The target was a galactoside O-acetyltransferase from Bacillota, modelled with this sequence: MIGSNFFNLFIRGYNLYLKKVDPIKYAQKIGVSLGTQCRLNGSPEWGSEPWLIQIGNHTEISFDCAFITHDGATWVFREEPRYSKVLRYGKIIIGNNCFIGARSTILPGVTIGDNSIIGAESLVTKDIPAGEIWGGIPARYIGTTTDFAEKCLKETPLYDEKQIKINRRQEIERILNIDCGKEKNSQKVEK

The starting binder was a nanobody (VHH): DVQLVESGGGLVQPGGSLRLSCAASGFNVGAYAMGWFRQAPGKEREFIGAINADGSETYYAVSEKGRFTISRDNSKNTLYLQMNSLRPEDTAVYYCAAGMFFDNKFREDYVKYWGQGTLVTVSS

Folding the sequences together gives this model.
Amino acid sequence: MIGSNFFNLFIRGYNLYLKKVDPIKYAQKIGVSLGTQCRLNGSPEWGSEPWLIQIGNHTEISFDCAFITHDGATWVFREEPRYSKVLRYGKIIIGNNCFIGARSTILPGVTIGDNSIIGAESLVTKDIPAGEIWGGIPARYIGTTTDFAEKCLKETPLYDEKQIKINRRQEIERILNIDCGKEKNSQKVEK
Amino acid sequence: DVQLVESGGGLVQPGGSLRLSCAASGFNVGAYAMGWFRQAPGKEREFIGAINADGSETYYAVSEKGRFTISRDNSKNTLYLQMNSLRPEDTAVYYCAAGMFFDNKFREDYVKYWGQGTLVTVSS
């Protein structure tokens, strides 16, 4: 009796461990199709039908994202005889080279095209054309990935490539003109 | 409703040319790579080629040897297949598909929408 309960707890512990230390392996174990070179920042909520989720190559999913593969809202009416047999499942496809911003939710049936960016805290209810940036609740078109790339290029300040790697905090503070040890934009006034 | 409808099939003589169209409705093709498949009687469906979402890259099955050209016009939600130097062996039902590339392959198991097919007959 105690040994059986201990084995069940041990199995649950291993699944929680795997989910934390290797979220990609965990996702594949439960049926999510993932390409190569993906990054999962933590483990998303994969939902009840993880085998309906496909993710391409070189796609990053930031923390606390959720995938919804069926519409549980049928709960409201599915005991009524007229609606007792309704089903609402949807395959979710995320393309290659995408970025899904933190705390975003993807609804059933959504396809996100290659090279697309989803802003943080978005509710994605519609297909996202390739190369586009969408965000919000519900997510709406913001711009193109190419235009964003050009904007980043134009707005990138001069920085030291070695220092950004070895003294990361100090160089970021310097780039942003944040001085932990000097006065911000103050001028000496002589009395 | 989502729909893919092929057109332009028909009877053509060996050596001839044919242009197939695939019109999408109910969704934006811009999210998708698009591909062409064909199925001859009694054979498995075979991949012909595919084009990525913005139309910048195309991929063809080795067996086609440069006879077929895939293009797309996203403003018209339409995919095209230009077929040249047609042979009796090209006789098949031709299907368009909307899906994704993975590992430089347009995988049949990642196709989300299929067309109903258009018959191409190559005969004297």

The site combined target strand residues (Q54, I55, I93, I94, E132) with loops that included G56–N57, G95–N96, G109–T111 and D127–A130. The binder's CDR1 loop faced target T111, D127 and A130, while CDR3 lay across the region around target G56 and I93.

Residues are numbered sequentially along each chain, not by an antibody scheme. All structures and binding effects described here were computed, and confirming them would take experiments. Each variant was made from and compared with the template, the best design up to that point.

## Variant 1: K112T

Binder K112, in CDR3, lay against target I93 and hydrogen-bonded to target T111 and the backbone of G109. Replacing it with threonine was predicted to destabilize the complex severely. No reliable binding pose emerged, plausibly because threonine lacks lysine's ability to cross a hydrophobic surface and donate hydrogen bonds on the far side.

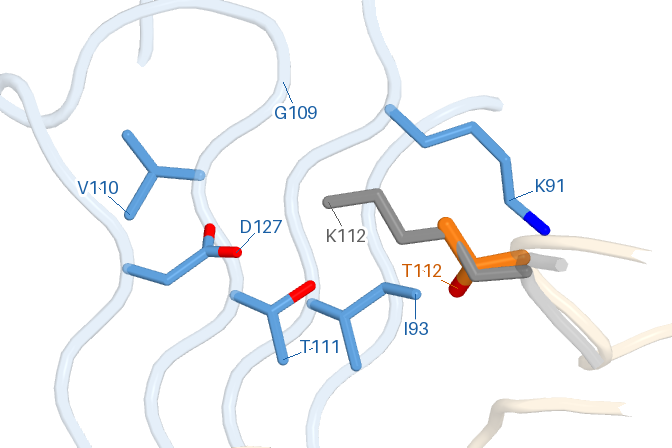
K112T, with the old side chain in gray, the new one in orange, and target residues including I93, G109 and T111 in blue. Here and below, any dashes link polar atoms that lie close in one sampled model; the text counts only contacts that most of the models share.

## Variant 2: F102W

Tryptophan replaced CDR3 residue F102, whose ring rested on target I55 and G56. The complex was predicted to be destabilized, and the binder could not be placed with confidence. The larger indole may have fitted poorly where the phenyl ring lay close to the target backbone.

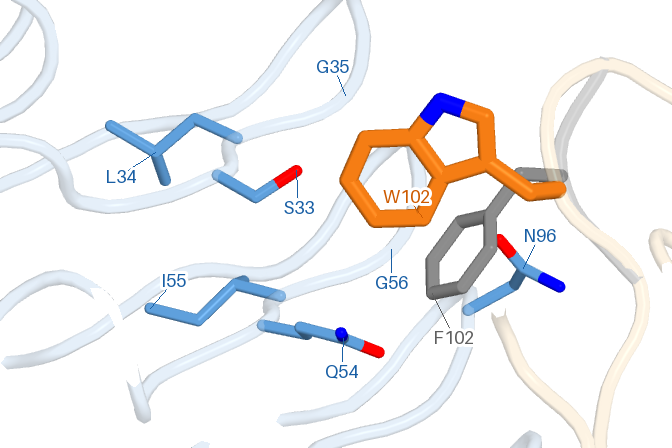
F102W beside target Q54, I55, G56 and their neighbours.

## Variant 3: A53L

In CDR2, binder A53 only grazed target A130. Leucine in its place was predicted to destabilize the complex strongly. The resulting pose was too uncertain to interpret, but one possibility is that there was little room beyond alanine's methyl group.

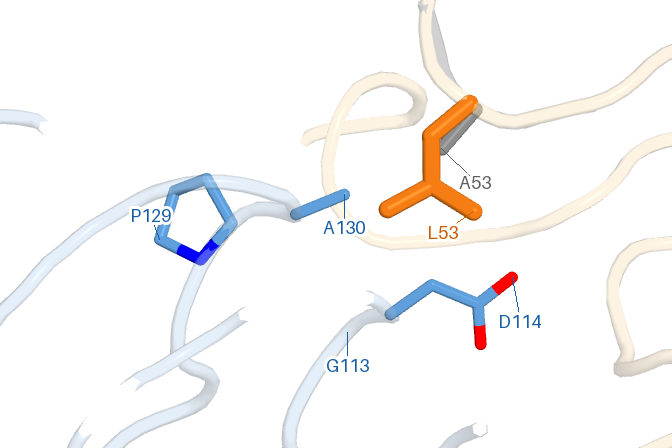
A53L laid onto the template's pose, near target G113, D114, P129 and A130.

## Variant 4: G30V

This variant put valine at CDR1 residue G30, whose backbone hydrogen-bonded to the backbone of target A130. A large destabilization was predicted, with no dependable pose. Valine branches at its beta carbon, right beside the main chain, and may have disfavored the local geometry that this bond required.

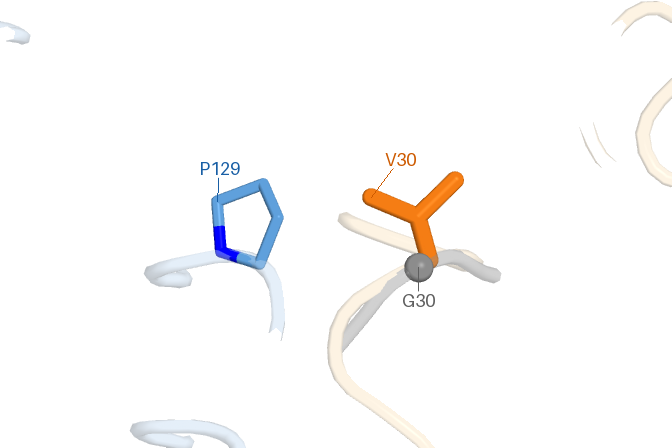
G30V superimposed on the template's pose, with target P129.

## Variant 5: Y32H

Binder Y32, also in CDR1, packed against target T111 and hydrogen-bonded to T111 and D127. Histidine here was predicted to stabilize the complex, and this variant became the template.

H32 kept the packing and hydrogen bond with target T111 but gave up D127. Binder N28 now lay against target D127 and formed a backbone hydrogen bond with it, and binder V111 gained a backbone hydrogen bond with target K91. The smaller ring may have let the surrounding loops settle more closely.

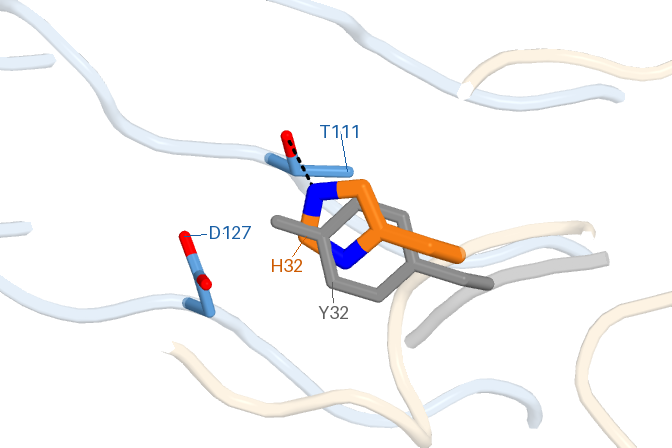
Y32H with target T111 and D127.

## Variant 6: A31N

Asparagine was placed at the neighbouring binder residue, A31, whose methyl group sat against target T111. The replacement was predicted to destabilize the complex greatly and left no well-defined pose. An amide is both larger and more polar than a methyl group, so either crowding or unsatisfied hydrogen bonding could have been responsible.

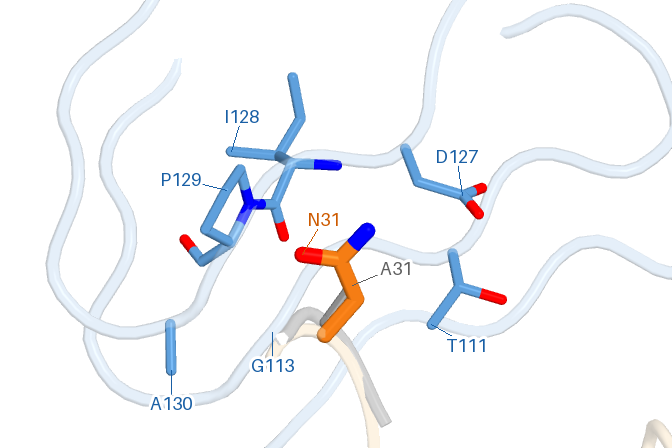
A31N among target T111, G113 and D127–A130.

## Variant 7: A31R

The same alanine, still in contact with target T111, was exchanged for arginine, which is long, flexible and positively charged. Strong destabilization was again predicted. Although the acidic target D127 lay nearby, no convincing bound arrangement appeared, suggesting that any charge attraction could not pay for the added bulk.

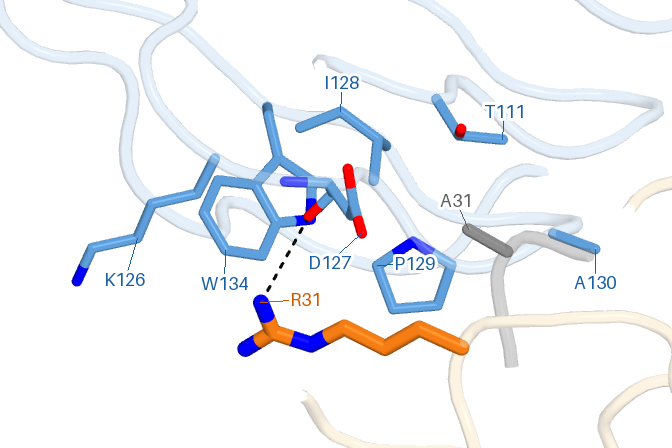
A31R with target T111, K126–A130 and W134.

## Variant 8: A31H

Here a flat imidazole ring replaced the methyl group that binder A31 presented to target T111. Histidine was predicted to destabilize the complex sharply, and its contacts could not be established. The residue that had suited position 32 probably ran short of space at position 31, as adjacent side chains in a loop can face quite different surroundings.

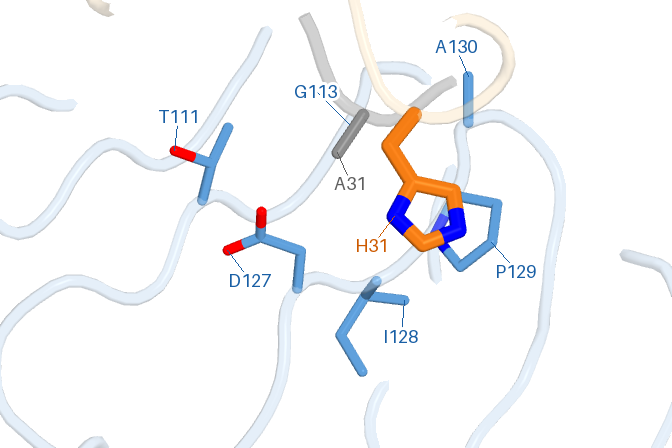
A31H near target T111, G113 and D127–A130.

## Variant 9: Y110D

In the template, CDR3 residue Y110 leaned on target S33 and Q54. Changing it to aspartate was predicted to leave the stability of the complex about the same, and the replacement was not carried forward.

Binder D110 hydrogen-bonded to target Q54, while binder M100 and F102 gained packing on target G95 and Q54, respectively. In exchange, F102 left target G35, and the backbone hydrogen bonds from binder D109 to target Q54 and from binder V111 to target K91 disappeared. These gains and losses may have roughly cancelled.

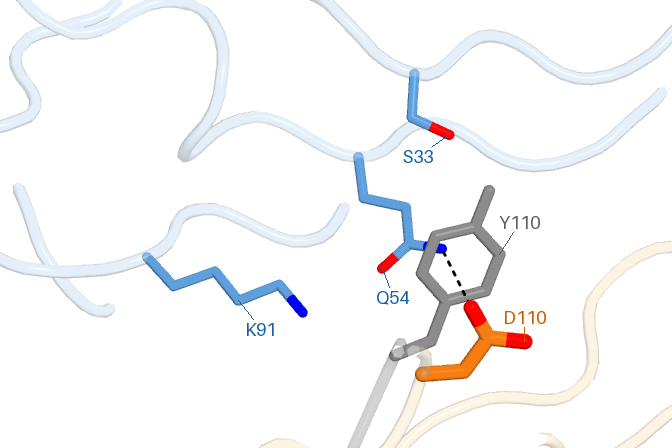
Y110D with target S33, Q54 and K91.

## Variant 10: G30R

Arginine replaced binder G30, which met the target through its main-chain hydrogen bond with A130. The replacement was predicted to stabilize the complex, and it joined Y32H in the template.

R30 preserved that bond, packed along target P129 and formed a salt bridge with target E132. Elsewhere, binder F102 gained contact with target N57, and binder Y110 hydrogen-bonded to target S33. Unlike valine, arginine is unbranched near the backbone, which probably let it keep the loop geometry while reaching an acidic partner.

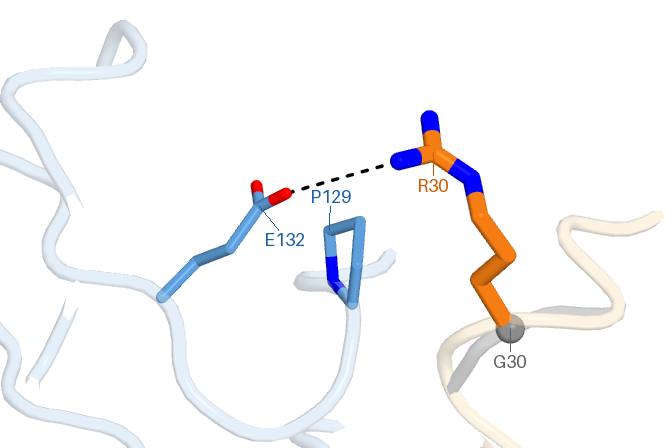
G30R with target P129 and E132.

## Variant 11: K112L

Binder K112 still crossed target I93 to hydrogen-bond with G109 and T111. Leucine at this position was predicted to destabilize the complex markedly, and no trustworthy pose was obtained. It could in principle have packed on isoleucine, but its side chain cannot form hydrogen bonds. Together with K112T, this suggested that the position needed both reach and a polar tip.

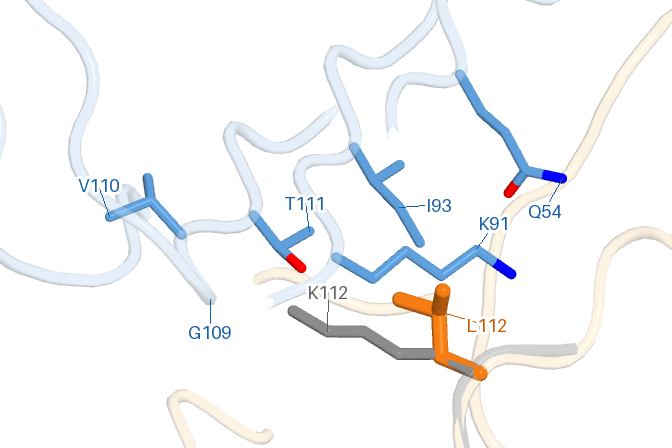
K112L laid onto the template's pose, with target residues including I93, G109 and T111.

## Variant 12: A31I

Isoleucine, a purely hydrophobic residue, took the place of binder A31 against target T111. The prediction was for a heavily destabilized complex, without a settled pose. Since a nonpolar replacement fared like the polar ones, size seemed a likelier explanation than polarity.

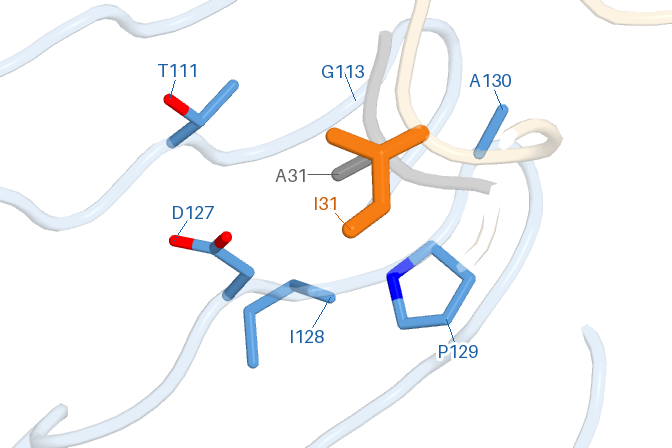
A31I beside target T111, G113 and D127–A130.

## Variant 13: R30N

Binder R30 engaged target P129, the A130 backbone and, through its charge, E132. Exchanging it for asparagine was predicted to destabilize the complex, so arginine stayed.

N30 retained the proline contact and the backbone bond but lost the salt bridge. A new salt bridge between binder K112 and target D127 apparently did not compensate. The comparison pointed to the pairing with target E132 as part of arginine's advantage.

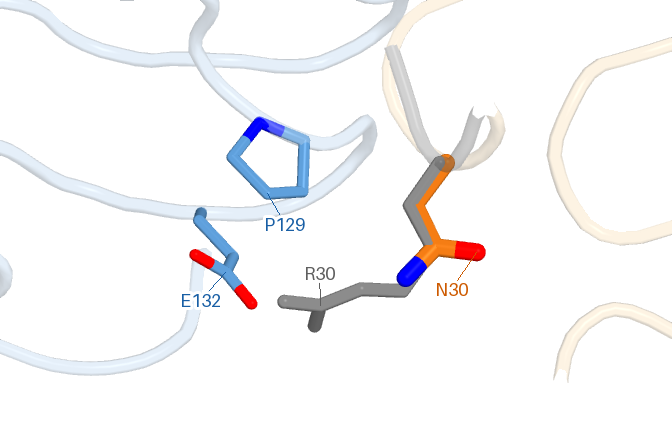
R30N with target P129 and E132.

## Variant 14: M100S

Serine replaced CDR3 residue M100, which stretched over target G56, I93 and G95. This was predicted to destabilize the complex.

S100 made only glancing contact with target I93. Binder F102 and D103 lost their contacts with target N57, and binder Y110 lost its hydrogen bond to target S33. Methionine's long nonpolar chain probably filled the space over the glycines and helped hold the rest of CDR3 in position.

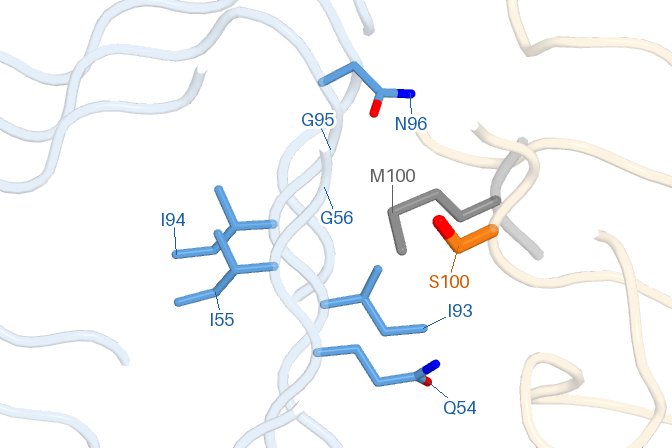
M100S with target Q54–G56 and I93–N96.

## Variant 15: A31Q

Glutamine, which carries its amide on a longer tether than asparagine, was substituted for binder A31 at its contact with target T111. It was predicted to destabilize the complex severely, leaving the binder's placement unresolved. The extra flexibility brought no apparent relief, consistent with a space too tight for much more than a methyl group.

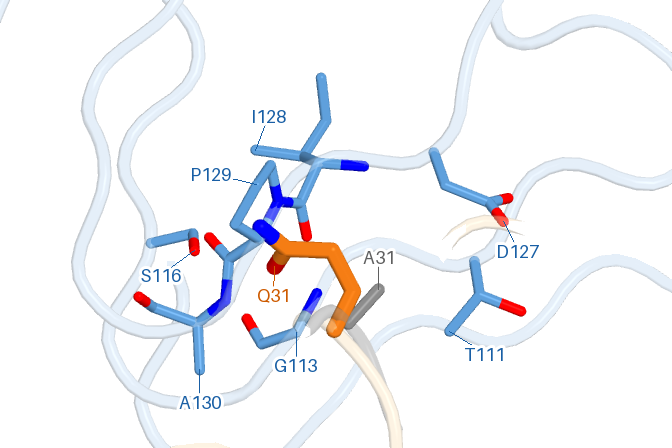
A31Q overlaid on the template's pose, near target T111, G113, S116 and D127–A130.

## Variant 16: F101I

CDR3 residue F101 engaged target N96 through a backbone hydrogen bond. Its replacement by isoleucine was predicted to stabilize the complex and was added to the template.

I101 kept the same bond, while binder Y110 lost its hydrogen bond to target S33, so the contacts did not explain the gain. The beta-branched side chain may have favored the bound shape of the loop.

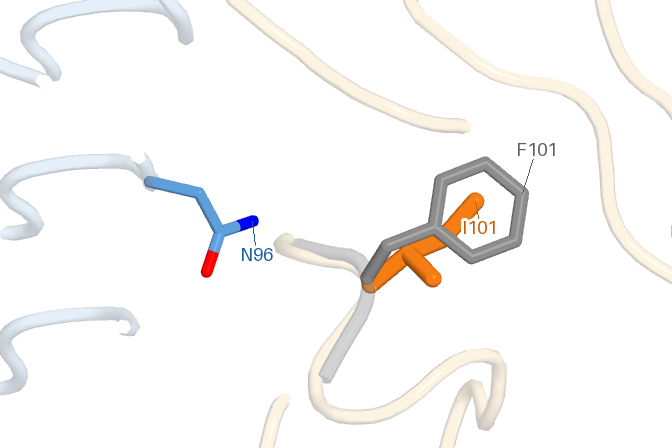
F101I with target N96.

## Variant 17: R107L

Binder R107, in CDR3, had no persistent contact with the target. Leucine there was predicted neither to stabilize nor to destabilize the complex appreciably, and the template kept arginine. L107 found no lasting partner either, which probably explained why removing a charge mattered so little.

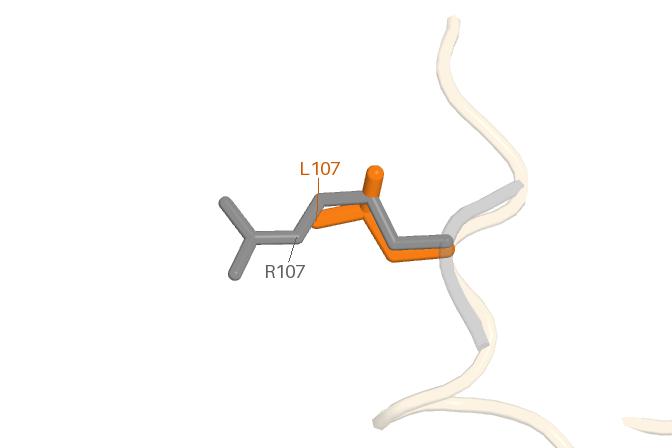
R107L, with no target residue near enough to be drawn.

## Variant 18: F27E

Glutamate replaced CDR1 residue F27, which only brushed target D127. The complex was predicted to be strongly destabilized.

E27 nevertheless packed against target K126 and formed a salt bridge with it. Binder N28 altered its hydrogen bonding to target D127 and gained contact with P129, binder F102 picked up target Q54, and binder M100 lost target G95. These shifts did not readily account for so large a penalty. An aromatic residue at this position often supports CDR1 from within, and losing that support may have outweighed the new salt bridge.

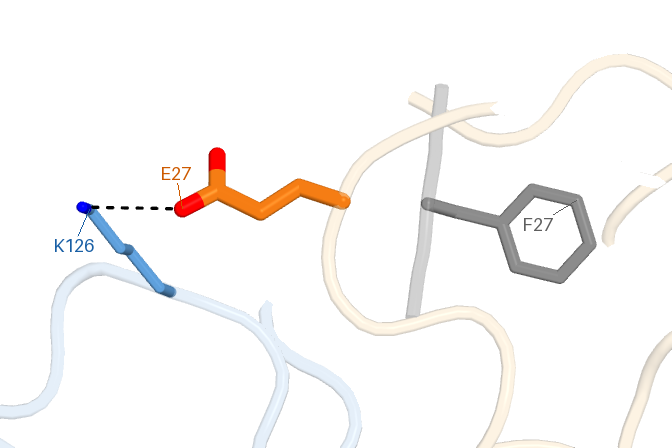
F27E with target K126, the template laid onto the variant's pose.

## What the predictions favored

The best design overall was G30R/Y32H/F101I, from variant 16: DVQLVESGGGLVQPGGSLRLSCAASGFNVRAHAMGWFRQAPGKEREFIGAINADGSETYYAVSEKGRFTISRDNSKNTLYLQMNSLRPEDTAVYYCAAGMIFDNKFREDYVKYWGQGTLVTVSS

It was predicted to form a far more stable complex than the starting binder, although its modelled interface was only moderately certain.

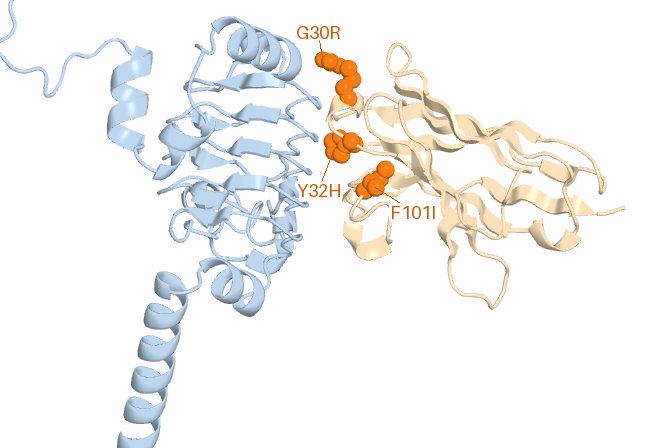
The whole final complex, with the target in pale blue, the binder in pale orange and the G30R/Y32H/F101I side chains as orange spheres.

In the binder's CDR1, the predictions favored a long, positive side chain at position 30, able to lie along target P129 and reach E132 while keeping the backbone bond to A130. Alanine at 31 and histidine at 32 suited the surface around target T111, and binder N28 engaged target D127.

In CDR3, they favored methionine at 100 over target I93 and the nearby glycines, isoleucine rather than phenylalanine at 101, and phenylalanine rather than tryptophan at 102. Lysine at 112 combined packing on target I93 with hydrogen bonds to G109 and T111. Binder D103 bonded to target N57, and binder D109 made backbone bonds with target Q54 and K91. Binder positions 107 and 110 each tolerated the one replacement tried.

The predictions argued against enlarging binder A31 or A53, putting a beta-branched valine at 30, shortening M100, giving up lysine at 112, or trading the ring of F27 for an acid, even when that created a salt bridge.